# Substitutions in a nanobody against a bacterial CULT domain

Tryptophan is the signature residue of this site, where a cluster of indole rings lies among histidines, leucines and a phenylalanine-bearing loop. The target was a bacterial CULT domain-containing protein, possibly just one domain of it, and the binder was a 125-residue nanobody.

Target sequence: MHTKRGSFCAGAGGNGKNAFHCFFCGLAITSSDRFTTISHSNIHCFTNPSGLRCEIYTFSSCPGAIPYGQPTDEHSWFPEFRWSLALCRQCKNHLGWHYTSISKLSKPRGFWGLLSYHLRTR

Starting nanobody: DVQLVESGGGLVQPGGSLRLSCAASGRTLRIYAMGWFRQAPGKEREFVVAILPDGSTSDAVSLEGRFTISRDNAKNTVYLQINSLRPEDTAVYYCASGHLLYFPSGRVVFTVRYWGQGTLVTVSS

Co-folded model of the target and the binder:
Amino acid sequence: MHTKRGSFCAGAGGNGKNAFHCFFCGLAITSSDRFTTISHSNIHCFTNPSGLRCEIYTFSSCPGAIPYGQPTDEHSWFPEFRWSLALCRQCKNHLGWHYTSISKLSKPRGFWGLLSYHLRTR
Amino acid sequence: DVQLVESGGGLVQPGGSLRLSCAASGRTLRIYAMGWFRQAPGKEREFVVAILPDGSTSDAVSLEGRFTISRDNAKNTVYLQINSLRPEDTAVYYCASGHLLYFPSGRVVFTVRYWGQGTLVTVSS
């Protein structure tokens, strides 16, 4: 677990890591060194059919989150991936989605898409 | 453990308004979505409206905006304002706490963890 304060992080020199915490309970969920690029970006904005705008960050791993439910491709914003809900491991609030590849040959095999407004840096 | 206590139910005339209160324990409003459900005689309990800790709300589309949820964090209390009351609004109203799940389809599900005891609202002339 890294503490963000510029160059004060665990031996990282001049590079700090931003920790992302659950907006609701403060549990450490993931960090900026886990950003991953999906479709040329680590930030995506989608609008669901009811008009709700969702801004998500994509990560390779989220130790503080847990996938929930059976993966499905219904209405998936990433066509080659199925999604499960992603919940905070501690308070169980909805943080976003966990994506798993439909094809075992595709890369990456999985990633996390978390709602920016359900994360905080402090 | 979370405790939820509703109040404010009673007899009202059609066209009137009523405000229900739900006092919550501890840090409930900070962590959990809060919501209101209702159950008319002989019917299933149904979702009315919810509010998240960040202040965002979700409501049942069929209720035509007559039901408004609000909160007072200092009093650890959530409110339901019911306007333009109709006889079909007669029900026991339950405060609930839990989680809102947002699906890419646009569906929203309120997963209830804790229920209040309920307060009766009767709309009658």

Every structure and every verdict on binding here came from computation, not measurement. Numbering runs sequentially along each chain, without an antibody scheme. Each candidate was made from the best design so far, the incumbent, and compared with it.

## S105F

The binder's S105, in CDR3, rested against target H75. If tested, S105F should come out far behind the incumbent, the starting design.

The phenylalanine touched target H75 and W83, but binder P104 lost H75 and binder L52 lost target F24. The ring probably made room for itself at its neighbour's expense.

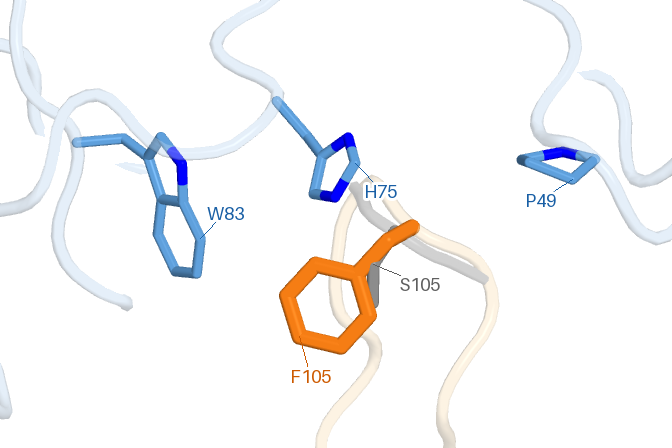
S105F near target P49, H75 and W83, with the old side chain gray, the new one orange and target residues blue. Each close-up shows one of several predicted models, with close polar atoms joined by dashes; a bond that most other predictions lack is treated as absent in the text.

## S105L

The same serine beside target H75 became leucine. With S105L in place, predicted binding was much weaker than for the incumbent.

The complex could not be modelled reliably, leaving no contacts to interpret. Together with the phenylalanine, this suggested little tolerance for hydrophobic bulk here.

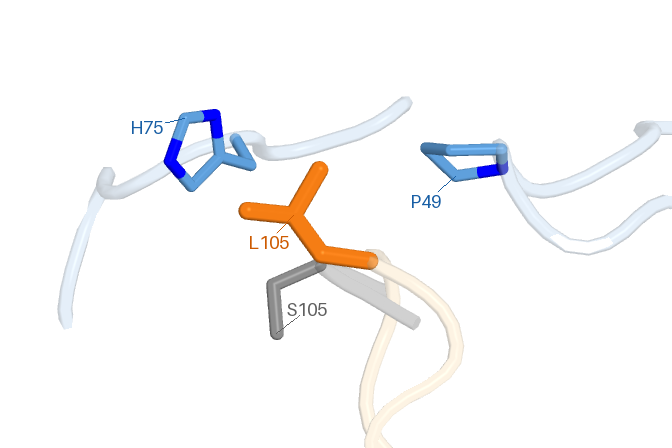
S105L with target P49 and H75.

## Y102D

Binder Y102, in CDR3, lay against target L52 and H94, and its backbone hydrogen-bonded to target H94 and W97. Y102D appeared detrimental to predicted binding.

The aspartate kept the backbone bonds and formed a salt bridge with target R5, but the ring's packing was gone, as was binder L52's contact with target F24. An ion pair, which must pay for shedding water, apparently did not make up for the aromatic surface.

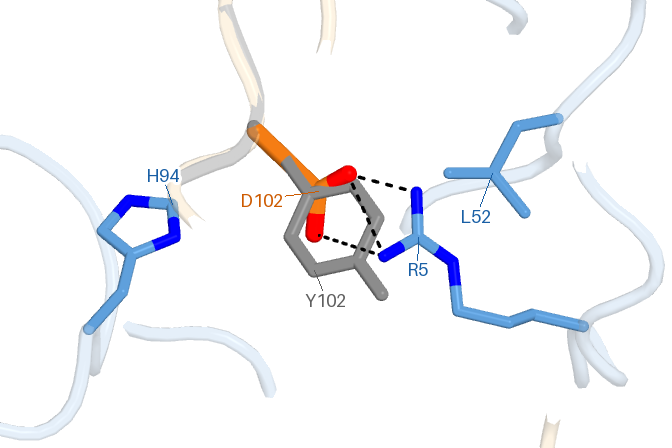
Y102D with target R5, L52 and H94.

## L101F

Binder L101, also in CDR3, contacted target L85. Set against the incumbent, the L101F variant was predicted to be a stronger binder, and it was carried forward.

The phenylalanine kept L85 and reached target L87 and H94 as well. Elsewhere, binder D54 gained a salt bridge to target R5, while binder L52 left target F24. The broad ring probably covered a hydrophobic patch that leucine had only partly occupied.

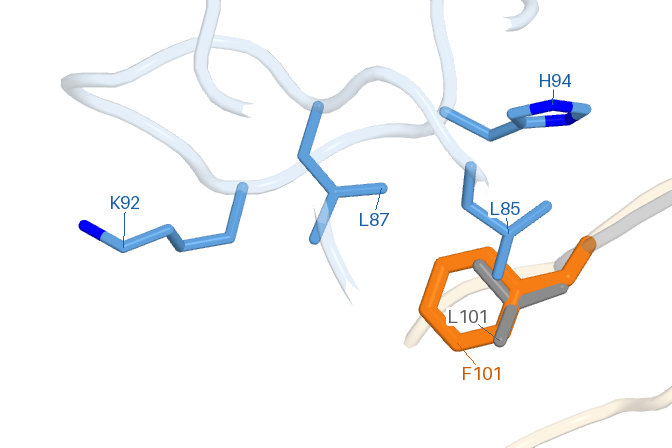
L101F with target L85, L87, K92 and H94.

## G106Y

Binder G106, in CDR3, only grazed target N48 and P49. Against the target, the G106Y variant performed far worse than the incumbent in the prediction.

The tyrosine settled against P49, but contacts with the target's N-terminus disappeared: binder F47 with M1, binder T57's backbone bond with K4, and binder D54's salt bridge with R5. The ring may have crowded this region, or the loop may have needed glycine's backbone freedom.

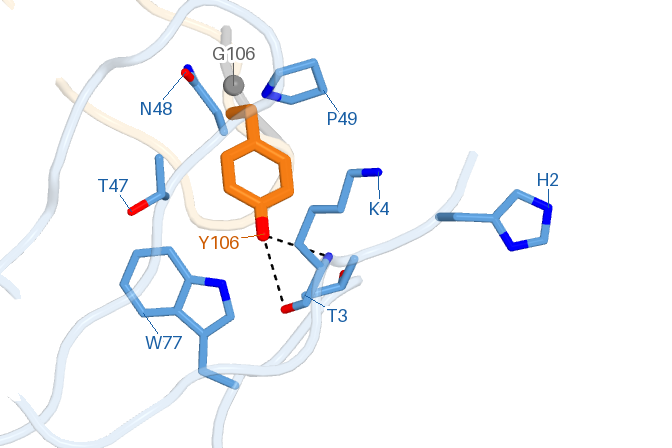
G106Y with target H2, T3, K4, T47, N48, P49 and W77.

## F103S

Binder F103, in CDR3, leaned on target W83. In a test, F103S would be expected to fall far behind the incumbent.

Serine still touched W83, and binder S58 gained a hydrogen bond to the backbone of target H2, but binder P104 lost target H75. A small hydroxyl side chain offers an indole little surface, and the phenyl ring may also have braced the loop.

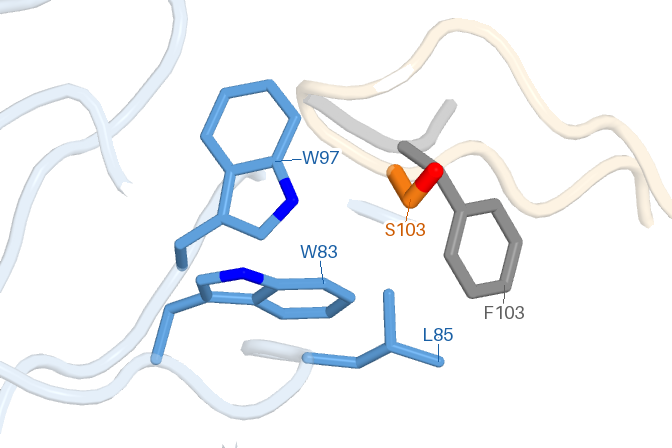
F103S with target W83, L85 and W97.

## F103G

Glycine then replaced the same phenylalanine next to target W83. With F103G, modelled binding was far weaker than the incumbent's.

No trustworthy binding arrangement emerged. Both substitutions at 103 removed the ring, which pointed to a need for a substantial nonpolar side chain.

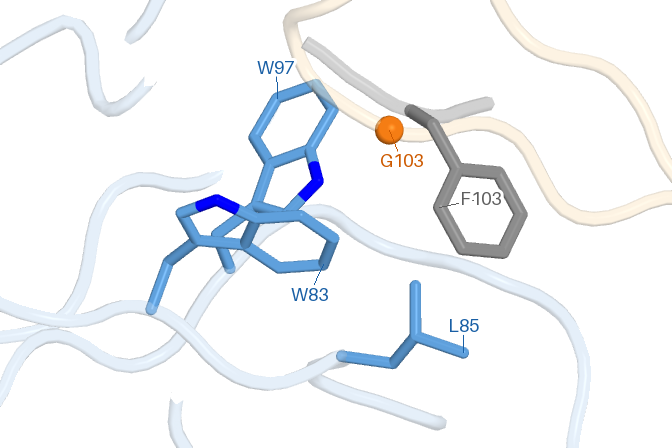
F103G with target W83, L85 and W97.

## L52N

In the incumbent, binder L52 of CDR2 made only glancing contact with target R5 and H118. L52N appeared beneficial to predicted binding, and it joined L101F in the incumbent.

The asparagine itself merely brushed target F24 and H118. The visible gain was nearby, where binder D54 now lay against H118 and hydrogen-bonded to it. Replacing a poorly buried leucine with a polar residue may have let CDR2 sit more comfortably.

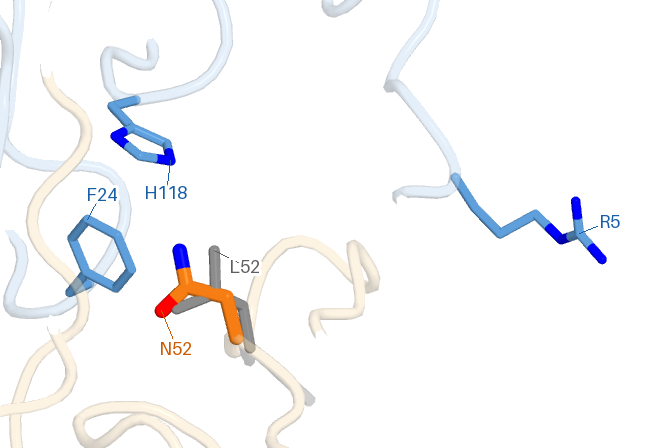
L52N with target R5, F24 and H118.

## P53G

Binder P53, in CDR2, sat against target F24. Compared with the incumbent, the P53G variant was computed to bind more strongly, and it too was kept.

Glycine scarcely reached target F23 and F24, but binder I31 now nestled against target F24 and C91, and binder H99 gained a hydrogen bond to the C91 backbone. H99 gave up its bond to target N93, while binder D54 and V61 lost their packing against target H118 and H2, respectively. Removing the proline ring probably let CDR1 close onto the target.

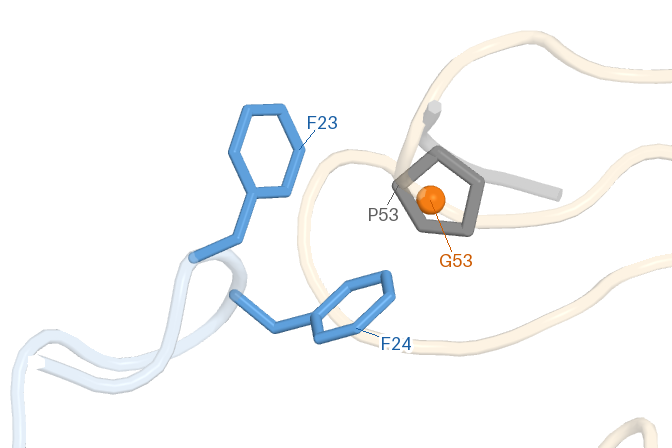
P53G with target F23 and F24.

## G53V

The binder's new G53, in faint contact with target F23 and F24, became valine. The G53V variant fared far worse than the incumbent in the calculation.

Valine met both rings, and binder H99 regained its bond to target N93. However, binder I31 lost target F24 and C91, and binder D54 lost its bond to target H118. The added side chain seemed to hold its neighbours away from the surface.

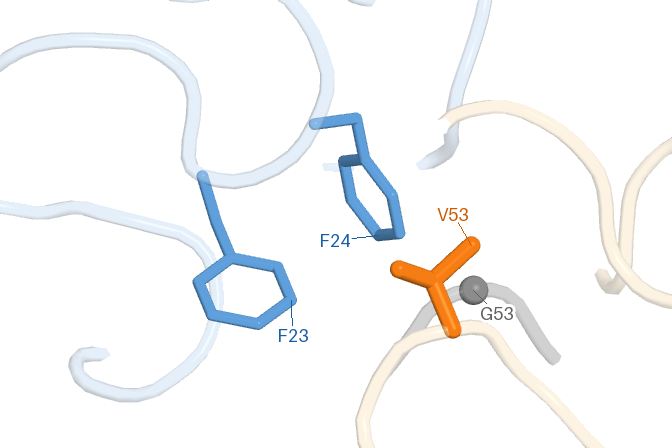
G53V with target F23 and F24.

## G53I

Isoleucine replaced the same glycine at the edge of target F23 and F24. If tested, G53I should finish well behind the incumbent, by a large predicted margin.

It contacted F24, binder Y102 picked up target H118, and the bond from binder H99 to target N93 returned. Yet binder I31 and D54 suffered the same losses as with valine, suggesting the same obstruction.

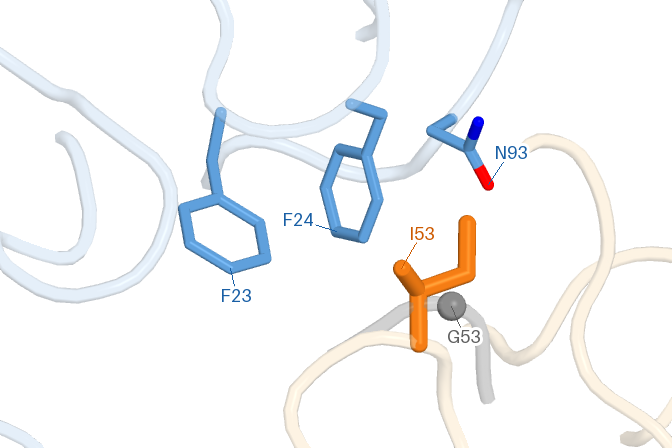
G53I with target F23, F24 and N93.

## F101V

Binder F101 spanned target L85, L87 and H94. With F101V in place, binding was predicted to be much weaker than for the incumbent.

Valine reached only L85. Binder I31 also lost target C91, although binder H99 bonded to target N93 again. As with the original leucine, a smaller aliphatic group apparently left the patch underfilled.

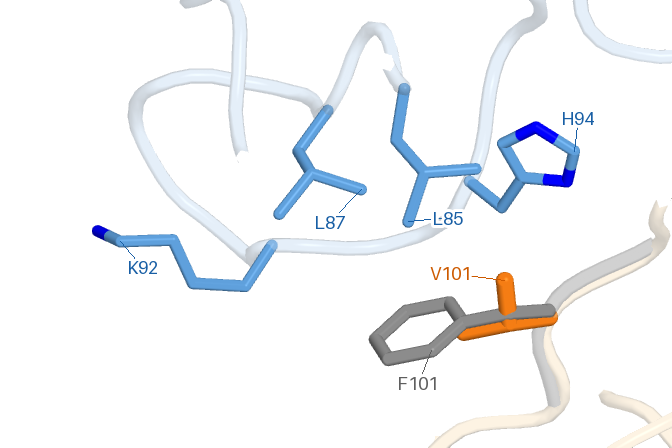
F101V with target L85, L87, K92 and H94.

## I31K

Binder I31, in CDR1, fitted against target F24, C25 and C91, with a backbone hydrogen bond to target N93. I31K appeared harmful to modelled binding.

Lysine retained F24 and the backbone bond, and binder N52 came against F24, but contact with both cysteines was lost. A flexible, charged chain was probably a poor match for this compact nonpolar recess.

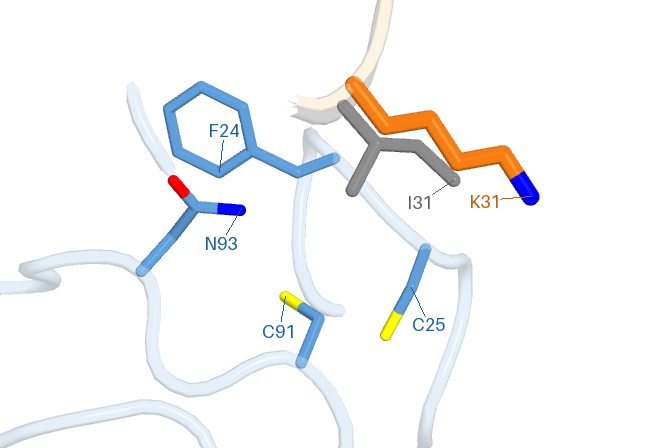
I31K with target F24, C25, C91 and N93.

## G53W

Binder G53, still hardly in contact with target F23 and F24, was exchanged for tryptophan. Beside the incumbent, the G53W variant was predicted to be a far weaker binder.

The indole touched both phenylalanines, and binder H99 bonded to target N93, but binder I31 again lost target F24 and C91, and binder D54 lost target F23. Every side chain tried at 53, proline included, went with poorer I31 packing, so the position's value probably lay in leaving space.

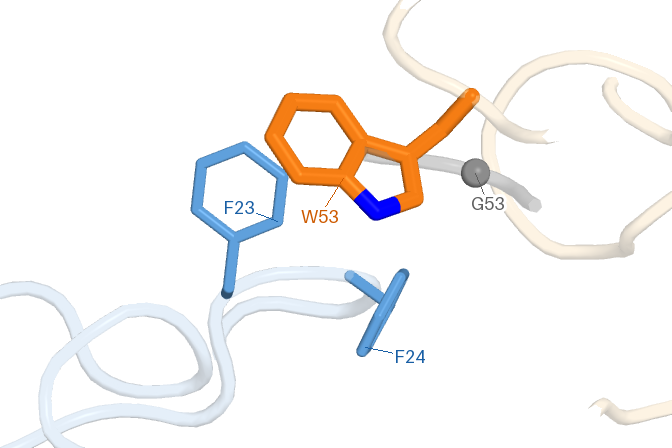
G53W with target F23 and F24.

## H99L

Binder H99, in CDR3, lay along target K92 and N93 and hydrogen-bonded to the backbone of target C91. The H99L variant performed on par with the incumbent in the prediction, and histidine stayed.

Leucine preserved the packing against K92 and N93 without the hydrogen bond. Covering this surface seemed to matter more than that bond, though extra hydrophobic contact could have offset its loss.

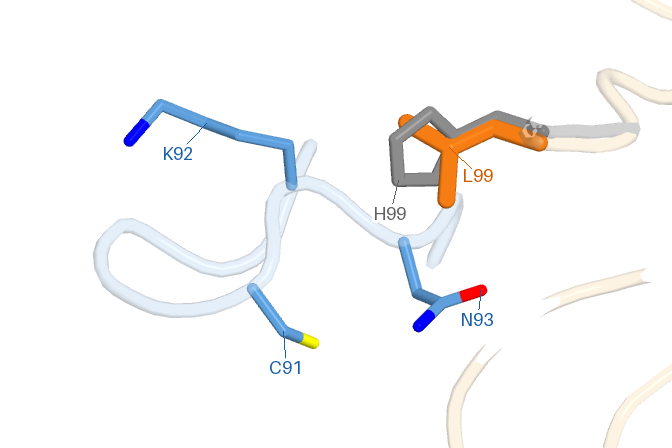
H99L with target C91, K92 and N93.

## D54S

Binder D54, in CDR2, rested on target F23 and hydrogen-bonded to target H118. If tested, D54S would be expected to trail the incumbent by a wide margin.

Serine kept F23 but made no bond to H118, and binder I31 slipped off target F24. The carboxylate's reach and hydrogen-bonding ability probably helped hold this side of the interface in place.

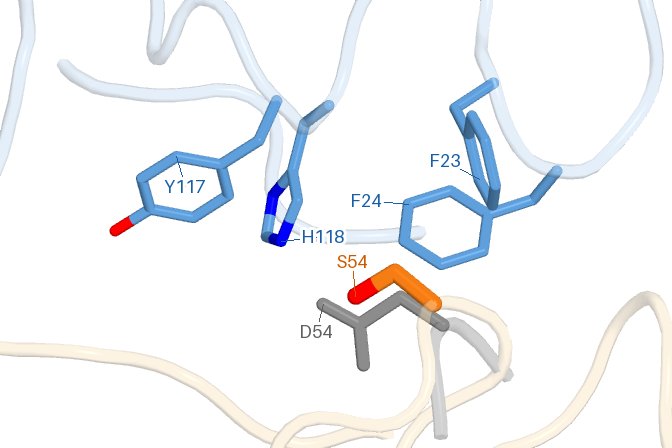
D54S with target F23, F24, Y117 and H118.

## G106T

Binder G106 now skimmed target N48, P49 and S50. With G106T, predicted binding was far weaker than the incumbent's.

Threonine contacted P49, and contacts formed with the target's N-terminus: binder F47 with M1, and binder D54 and S56 with R5. Binder P104, however, lost target W97. Since N-terminal contacts vanished with tyrosine and grew with threonine, they did not explain the shared outcome. More likely, either side chain disturbed a turn suited to glycine.

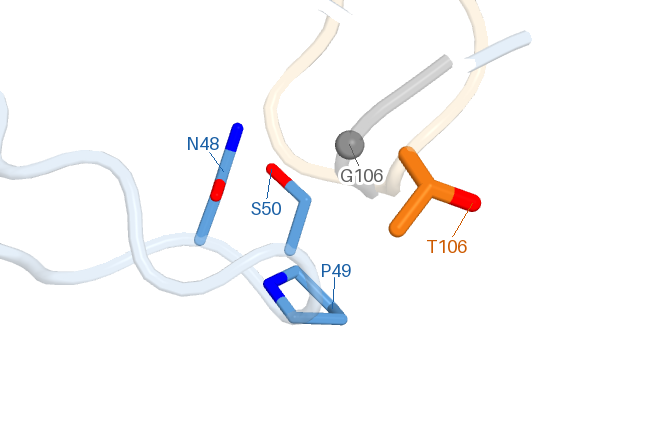
G106T with target N48, P49 and S50.

## The final design: L52N+P53G+L101F

The best design overall carried L52N+P53G+L101F. Its predicted binding was far better than the starting nanobody's, and its interface was modelled with confidence.

Final sequence: DVQLVESGGGLVQPGGSLRLSCAASGRTLRIYAMGWFRQAPGKEREFVVAINGDGSTSDAVSLEGRFTISRDNAKNTVYLQINSLRPEDTAVYYCASGHLFYFPSGRVVFTVRYWGQGTLVTVSS

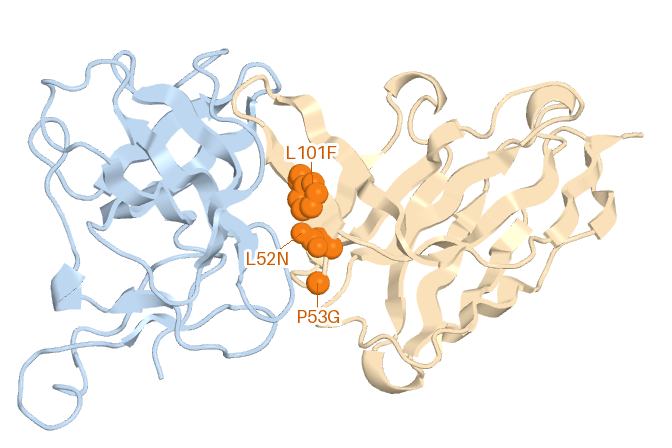
The whole final complex, with the target pale blue, the binder pale orange and side chains differing from the start as orange spheres.

## What this target wants from a binder

The predictions favored a CDR3 with a run of aromatic residues: binder F101 across target L85, L87 and H94, binder Y102 against target H94 with backbone bonds to H94 and W97, and binder F103 against target W83. Binder P104 sat among target H75, W77, W83 and W97, though it was never varied. After it, small residues were preferred, serine at 105 and glycine at 106. Position 99 accepted histidine or leucine against target K92 and N93.

On the other side, the models favored a branched hydrophobe at binder 31 against target F24, C25 and C91, glycine at 53 to leave it room, asparagine over leucine at 52, and aspartate at 54 to engage target H118.

They disfavored adding bulk at 53, 105 or 106, shrinking 54, 101 or 103, and placing lysine at 31 or aspartate at 102. A new contact was seldom a predicted gain when it cost the neighbouring residues theirs.